The target was a translation initiation inhibitor of the YjgF family from Bacillota, possibly one domain of it: MNIFLKIGDSVPRDDCISEIVQLGDFVYLSGQTGRGTTFHEQCVTACYRVIDVLKDLDLRIDHIVKFTVYLTDISLKDQFISVFKNFVEAPYPAMTIVEVSALENDAMIEIEGIGVNTLRHEKSMQSSNCSDCDDQPTH

The starting binder was a nanobody (VHH): QWQLVESGGGLVQAGGSLRLSCTASGFTFRRANVGWYRQTAGNEREWVAFIFRSGGIVYADSVKGRFTISRDNAKNTVYLQMNSLKPEDTAVYYCAAEYNPRSPESWGQGTPVTVSS

Predicted complex (target, then binder):
Amino acid sequence: MNIFLKIGDSVPRDDCISEIVQLGDFVYLSGQTGRGTTFHEQCVTACYRVIDVLKDLDLRIDHIVKFTVYLTDISLKDQFISVFKNFVEAPYPAMTIVEVSALENDAMIEIEGIGVNTLRHEKSMQSSNCSDCDDQPTH
Amino acid sequence: QWQLVESGGGLVQAGGSLRLSCTASGFTFRRANVGWYRQTAGNEREWVAFIFRSGGIVYADSVKGRFTISRDNAKNTVYLQMNSLKPEDTAVYYCAAEYNPRSPESWGQGTPVTVSS
Repeated sequence: MNIFLKIGDSVPRDDCISEIVQLGDFVYLSGQTGRGTTFHEQCVTACYRVIDVLKDLDLRIDHIVKFTVYLTDISLKDQFISVFKNFVEAPYPAMTIVEVSALENDAMIEIEGIGVNTLRHEKSMQSSNCSDCDDQPTH
Repeated sequence: QWQLVESGGGLVQAGGSLRLSCTASGFTFRRANVGWYRQTAGNEREWVAFIFRSGGIVYADSVKGRFTISRDNAKNTVYLQMNSLKPEDTAVYYCAAEYNPRSPESWGQGTPVTVSS
């Protein structure tokens, strides 16, 4: 057993899969499927599930460096992107979008990611900044 | 072992309003995502609305603008405010909760809603 793994509190009791794992600064997000009747609904719910699982480690979506997005229909890629842009801001993460023949639970979309927990460095930067340096970019 | 109890269903005239409640026990409610579903006789359950522990909310197109989902973590309760009700909204309404997509959903017993024309 690797005792250095951090995992989120949402781990299912009888499932051998963690929803999120951190080792050192590196973060690994299990795939999050969408829920809903339409592809748009599934895109939105999948993005919110990503946010939910990241919050188990006090992380934001911008801590994900690389996303991999699995679609059952690649022609819907631009619809996914139109939803995804509402959840992120520049600088944007790396991303791969691919078509697969099937996803678990009959989903139309699944989103996984790899991230870096930079919270300790962010806290250090905030402590060293003067008040003159508080002009953060707007969204 | 989650226990979910729906309440607030009943008979209402078209154009009226109802507020459903889903009260949970036996789990860490603030970490759960909760959805409302409805089912008419002879049909599969239809998803209505979903509220995430992060505060995100998604509605089915058929109820957008008429229904509002909200949660009160201090009371372990999720609400569904249903306005401008139509006869087509007649169904048994269920709440369901999950921690994540891989965990089993827990379901309530259902609360019947009848909308008369």

The site combined a helical face of the target, bearing T45, Y48, R49 and D52, with loops carrying the basic R35 and the acidic E19 and E104. The nanobody's CDR2 loop lay against the helix, while CDR3 reached R49 and the target's loops. Numbering runs sequentially along each chain and follows no antibody scheme. All structures and binding effects here were computed, not measured.

## Variant 1: position 103

Changing S to T at position 103 left predicted binding about the same. This CDR3 serine had no stable contact, and threonine, larger by a methyl group, only grazed target R13 and D14. The starting design remained the running best.

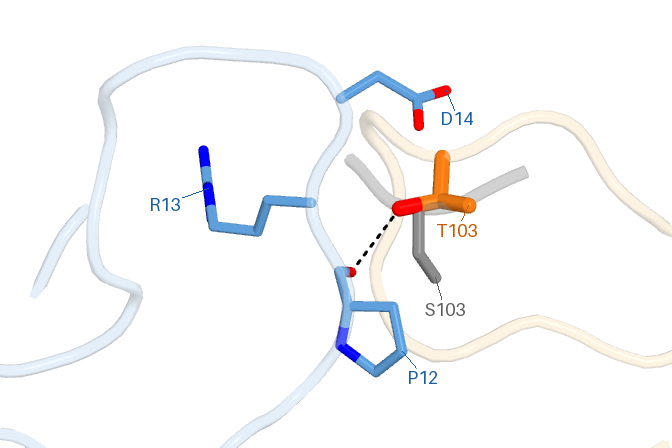
S to T at position 103, with the old side chain in gray, the new one in orange and target P12, R13 and D14 in blue. Throughout, dashed lines are the polar contacts of just the one model drawn; the description keeps to bonds found in a majority of the models.

## Variant 2: positions 53, 58 and 103

With R to P at position 53, V to T at position 58 and S to T at position 103, the design ranked worse. In CDR2, R53 had formed a salt bridge with target D56, and V58 had rested against target V44, T45 and Y48. The variant could not be placed reliably, so its contacts were unknown. Proline's lack of charge, its rigid backbone or added polarity at position 58 may have hurt, as the edit at 103 had been neutral alone.

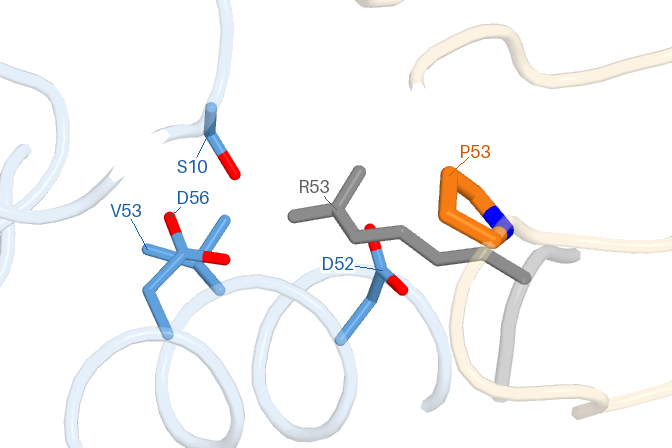
R to P at position 53, with target S10, D52, V53 and D56.

## Variant 3: position 103

The edit S to M at position 103 made little difference to predicted binding. Like serine, the longer, hydrophobic methionine found no lasting partner. Next door, binder R102 gained packing against target E19 but lost its salt bridge to E110. The edit was not kept.

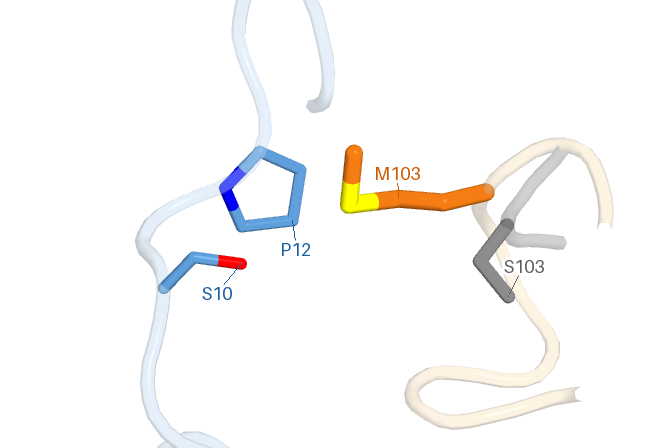
S to M at position 103, with target S10 and P12.

## Variant 4: positions 33, 52 and 98

Combining N to K at position 33, F to Y at position 52 and E to Y at position 98 gave a far poorer predicted binder. Previously, N33 in CDR1 had hydrogen-bonded to target D52, F52 in CDR2 had lain along the helix, and E98 in CDR3 had formed salt bridges with target R35 and R49. No dependable pose emerged. Removing the acid that paired with those arginines was a plausible cause, though the edits could not be separated.

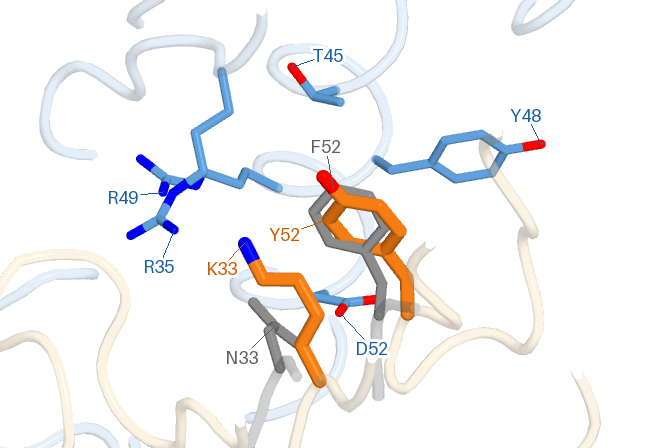
F to Y at position 52 and N to K at position 33, with target R35, T45, Y48, R49 and D52.

## Variant 5: position 31

After R to Y at position 31, the design ranked about level with the running best and was set aside. The CDR1 arginine had formed a salt bridge with target D9, whereas tyrosine made no persistent contact. That charge pair apparently contributed little, as is common when water competes for the charges.

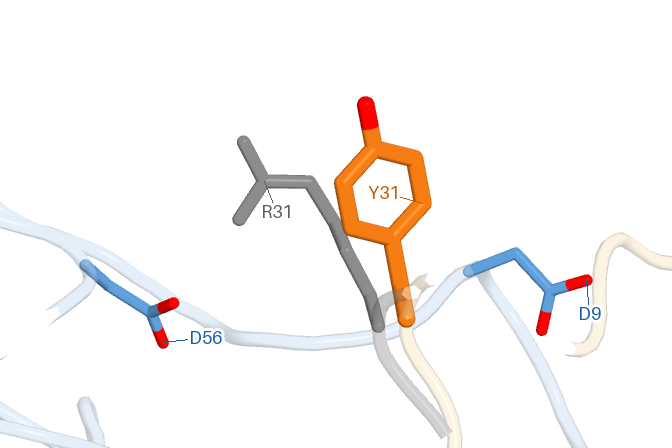
R to Y at position 31, with target D9 and D56.

## Variant 6: position 102

Changing R to Y at position 102 reduced predicted binding. This CDR3 arginine had leaned on target I17, formed salt bridges with E19, E104 and E110, and hydrogen-bonded to the target backbone at G31. The new pose was uncertain, but a neutral ring probably suited this acidic patch less than a flexible, positively charged side chain.

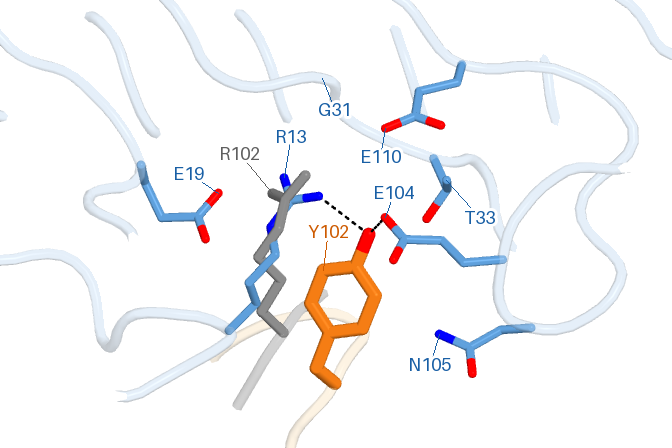
R to Y at position 102, with target residues including E19, G31, E104 and E110.

## Variant 7: positions 31, 100 and 102

With R to N at position 31, N to G at position 100 and R to Y at position 102, predicted binding was far weaker. The edits removed arginines that had paired with target acids, along with the CDR3 side chain of N100, which had touched target E19. There was no trustworthy pose to inspect. The drop exceeded that from tyrosine alone, suggesting a further cost from the other edits, perhaps through glycine loosening the loop.

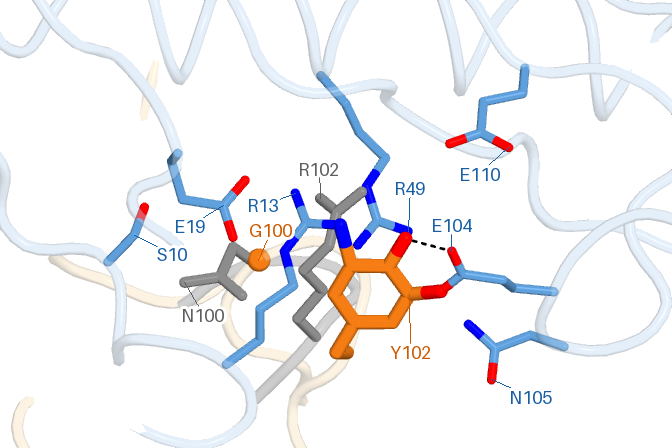
R to Y at position 102 and N to G at position 100, with target residues including E19, R49, E104 and E110.

## Variant 8: positions 33, 54 and 56

The variant carrying N to K at position 33, S to E at position 54 and G to F at position 56 ranked worse. Binder N33 and S54 had hydrogen-bonded to target D52, while binder G56 had just brushed target Y48. Glutamate may have repelled D52, or the larger side chains may have crowded the helix, but without a reliable pose these remained guesses.

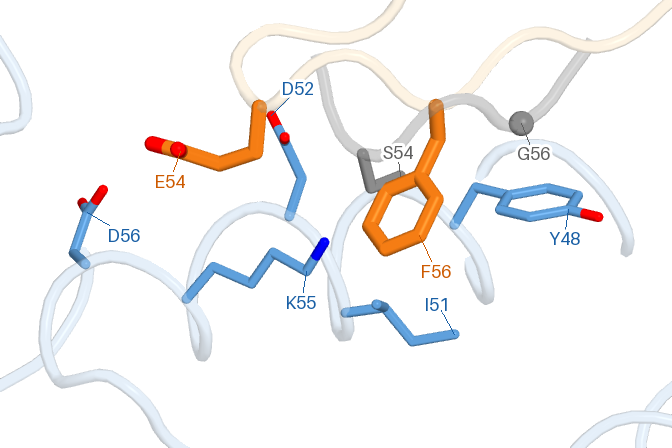
S to E at position 54 and G to F at position 56, with target Y48, I51, D52, K55 and D56.

## Variant 9: positions 52, 99 and 102

Together, F to Y at position 52, Y to F at position 99 and R to L at position 102 greatly reduced predicted binding. Binder F52 had sat against target T45, Y48, R49 and D52, whereas binder Y99 had scarcely reached target S10. The new contacts could not be established. Leucine could not reproduce arginine's salt bridges, a likely cost, but the extra hydroxyl at position 52 may also have fitted poorly.

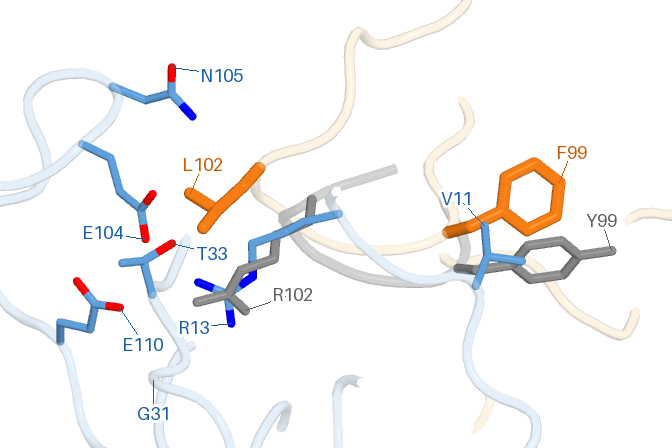
R to L at position 102 and Y to F at position 99, with target residues including V11, G31, E104 and E110.

## Variant 10: position 102

The single edit R to W at position 102 produced a poorer predicted binder. Tryptophan settled against target I17, S18, E19 and S30, but arginine's salt bridges were gone. Binder R53 picked up a salt bridge to target E19, while binder F50 and P101 lost their packing against target R35 and R49, respectively. Aromatic surface seemed an inadequate substitute for charge, and the starting design was still the running best.

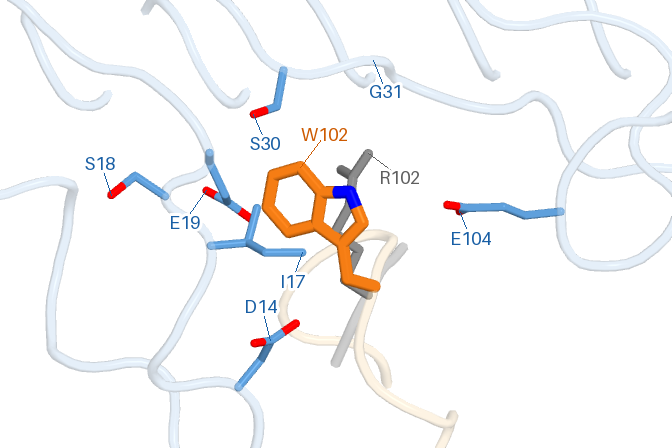
R to W at position 102, with target residues including I17, S18, E19, S30 and E104.

## Variant 11: positions 54, 56 and 98

With S to G at position 54, G to T at position 56 and E to D at position 98, predicted binding was far stronger. This became the running best, and all three edits were carried forward.

In CDR2, G54 gave up serine's side-chain hydrogen bond to target D52 but kept the backbone one, and binder G55 gained a backbone bond to the same residue. The new T56 nestled against target Y48 and D52, with hydrogen bonds to D52 and K55 and a backbone bond to D52. In CDR3, the shorter D98 retained the salt bridges to target R35 and R49. Elsewhere, binder W47 gained packing against target T45 as binder F52 lost it, and binder N33 and R53 lost contacts with target D52.

A flexible turn surrounding an aspartate with hydrogen-bond donors offered a reasonable explanation, although no edit was tested alone.

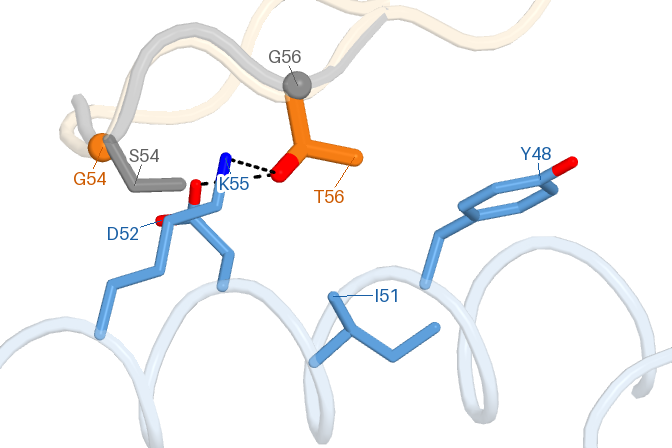
G to T at position 56 and S to G at position 54, with the old binder laid onto the new pose beside target Y48, I51, D52 and K55.

## Variant 12: positions 101, 103 and 104

The CDR3 edits P to T at position 101, S to H at position 103 and P to S at position 104 made the design rank far worse. In the running best, P101 had fitted against target Q32, T33 and R49 and made a backbone hydrogen bond to N105, which binder S103 and P104 only skimmed.

In the variant's shifted pose, T101 contacted target D14 and E19, H103 met target R13, and S104 hydrogen-bonded to target N105. Binder F52 regained target T45 but lost R49 and D52. The prolines may have held CDR3 in a shape that helped seat the whole nanobody, so that the new contacts failed to compensate.

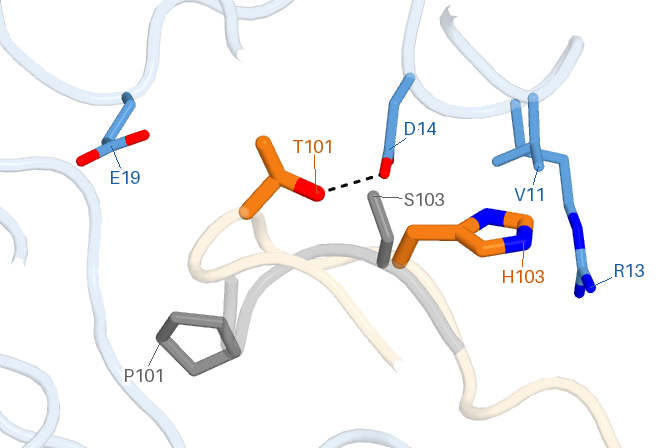
P to T at position 101 and S to H at position 103, with the old binder laid onto the new pose beside target V11, R13, D14 and E19.

## Variant 13: position 58

Changing V to A at position 58 improved predicted binding and gave a new running best. Alanine kept valine's contact with target Y48. In the binder's framework, E44 now touched target T37, and W47 gained packing against target V44 and a backbone hydrogen bond to E41. Meanwhile, binder R102 lost packing against target E104, and binder E105 lost its salt bridge to target R35. The smaller side chain may have let the framework settle closer to the helix.

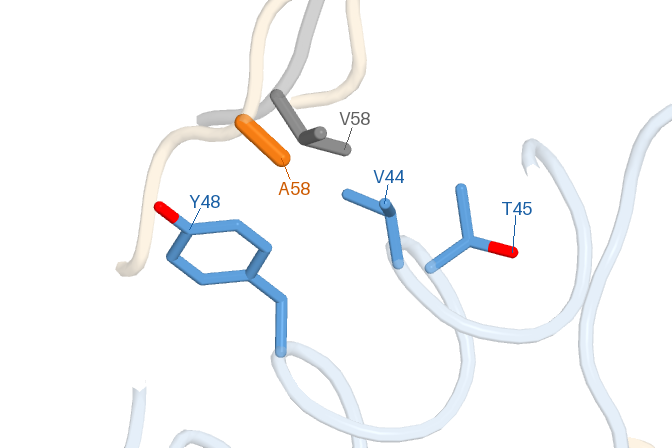
V to A at position 58, with target V44, T45 and Y48.

## Variant 14: position 58

The edit A to M at position 58 gave a much poorer predicted binder. Methionine lay against target V44 and T45 instead of Y48, and the pose moved. Binder F52 gained contact with target T45, but the framework lost the packing of E44 against target T37 and its backbone bond to E41. Binder R31 also lost a hydrogen bond to the backbone of target S10. The long side chain probably needed more room than the previous pose allowed.

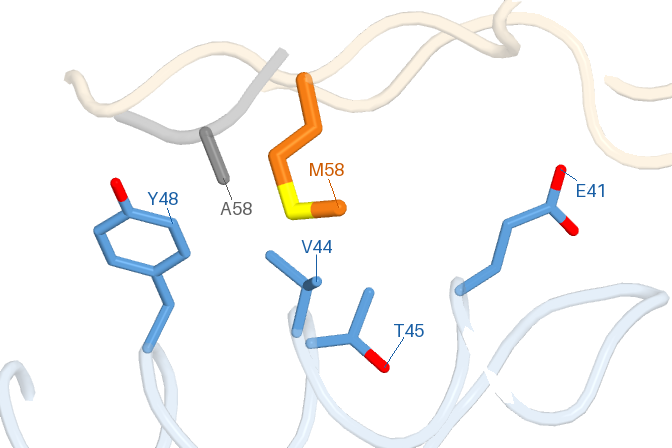
A to M at position 58, with target E41, V44, T45 and Y48.

## Variant 15: position 98

After D to G at position 98, predicted binding was sharply reduced. Aspartate had paired with target R35 and R49, and the glycine variant could not be positioned with confidence. This single edit supported the need for an acid here, although extra backbone flexibility may also have contributed.

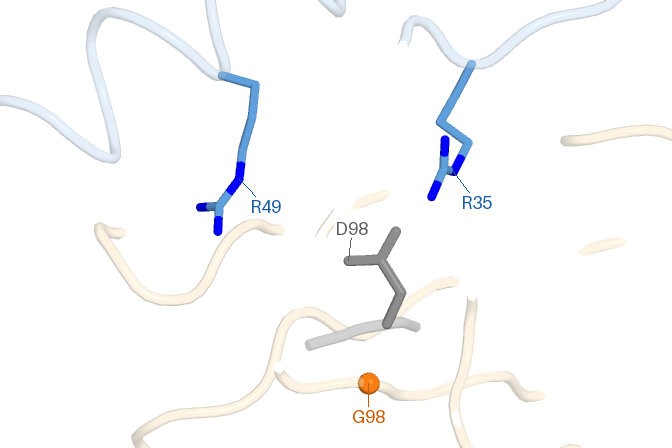
D to G at position 98, with target R35 and R49.

## The final design and what the predictions favored

Variant 13 was the overall best and ranked far better than the start. It carried S to G at position 54, G to T at position 56, V to A at position 58 and E to D at position 98, and its interface was predicted with confidence.

Its sequence was: QWQLVESGGGLVQAGGSLRLSCTASGFTFRRANVGWYRQTAGNEREWVAFIFRGGTIAYADSVKGRFTISRDNAKNTVYLQMNSLKPEDTAVYYCAADYNPRSPESWGQGTPVTVSS

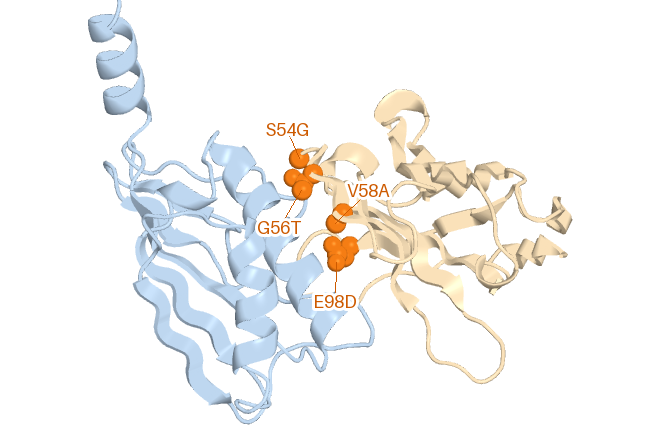
The whole final complex, with the target in pale blue, the binder in pale orange and side chains that differ from the start as orange spheres.

The predictions favored complementary charges in CDR3: an acid at position 98 for target R35 and R49, and arginine at 102 near target E19. Along the helix, they favored glycine at 54 and threonine at 56 around target D52, a pairing introduced only together with aspartate at 98, and a small alanine at 58 beside target Y48. Binder W47, F50 and F52 supplied aromatic packing and P101 fitted against the target's loops, though none was tested alone. Single edits at binder positions 31 and 103 mattered little.

The clearest things to avoid were stripping the acid from position 98, putting an aromatic residue at 102 and placing a long side chain such as methionine at 58. Combined edits also argued, less firmly, against replacing the CDR3 prolines or bringing acidic or bulky side chains into the turn beside target D52.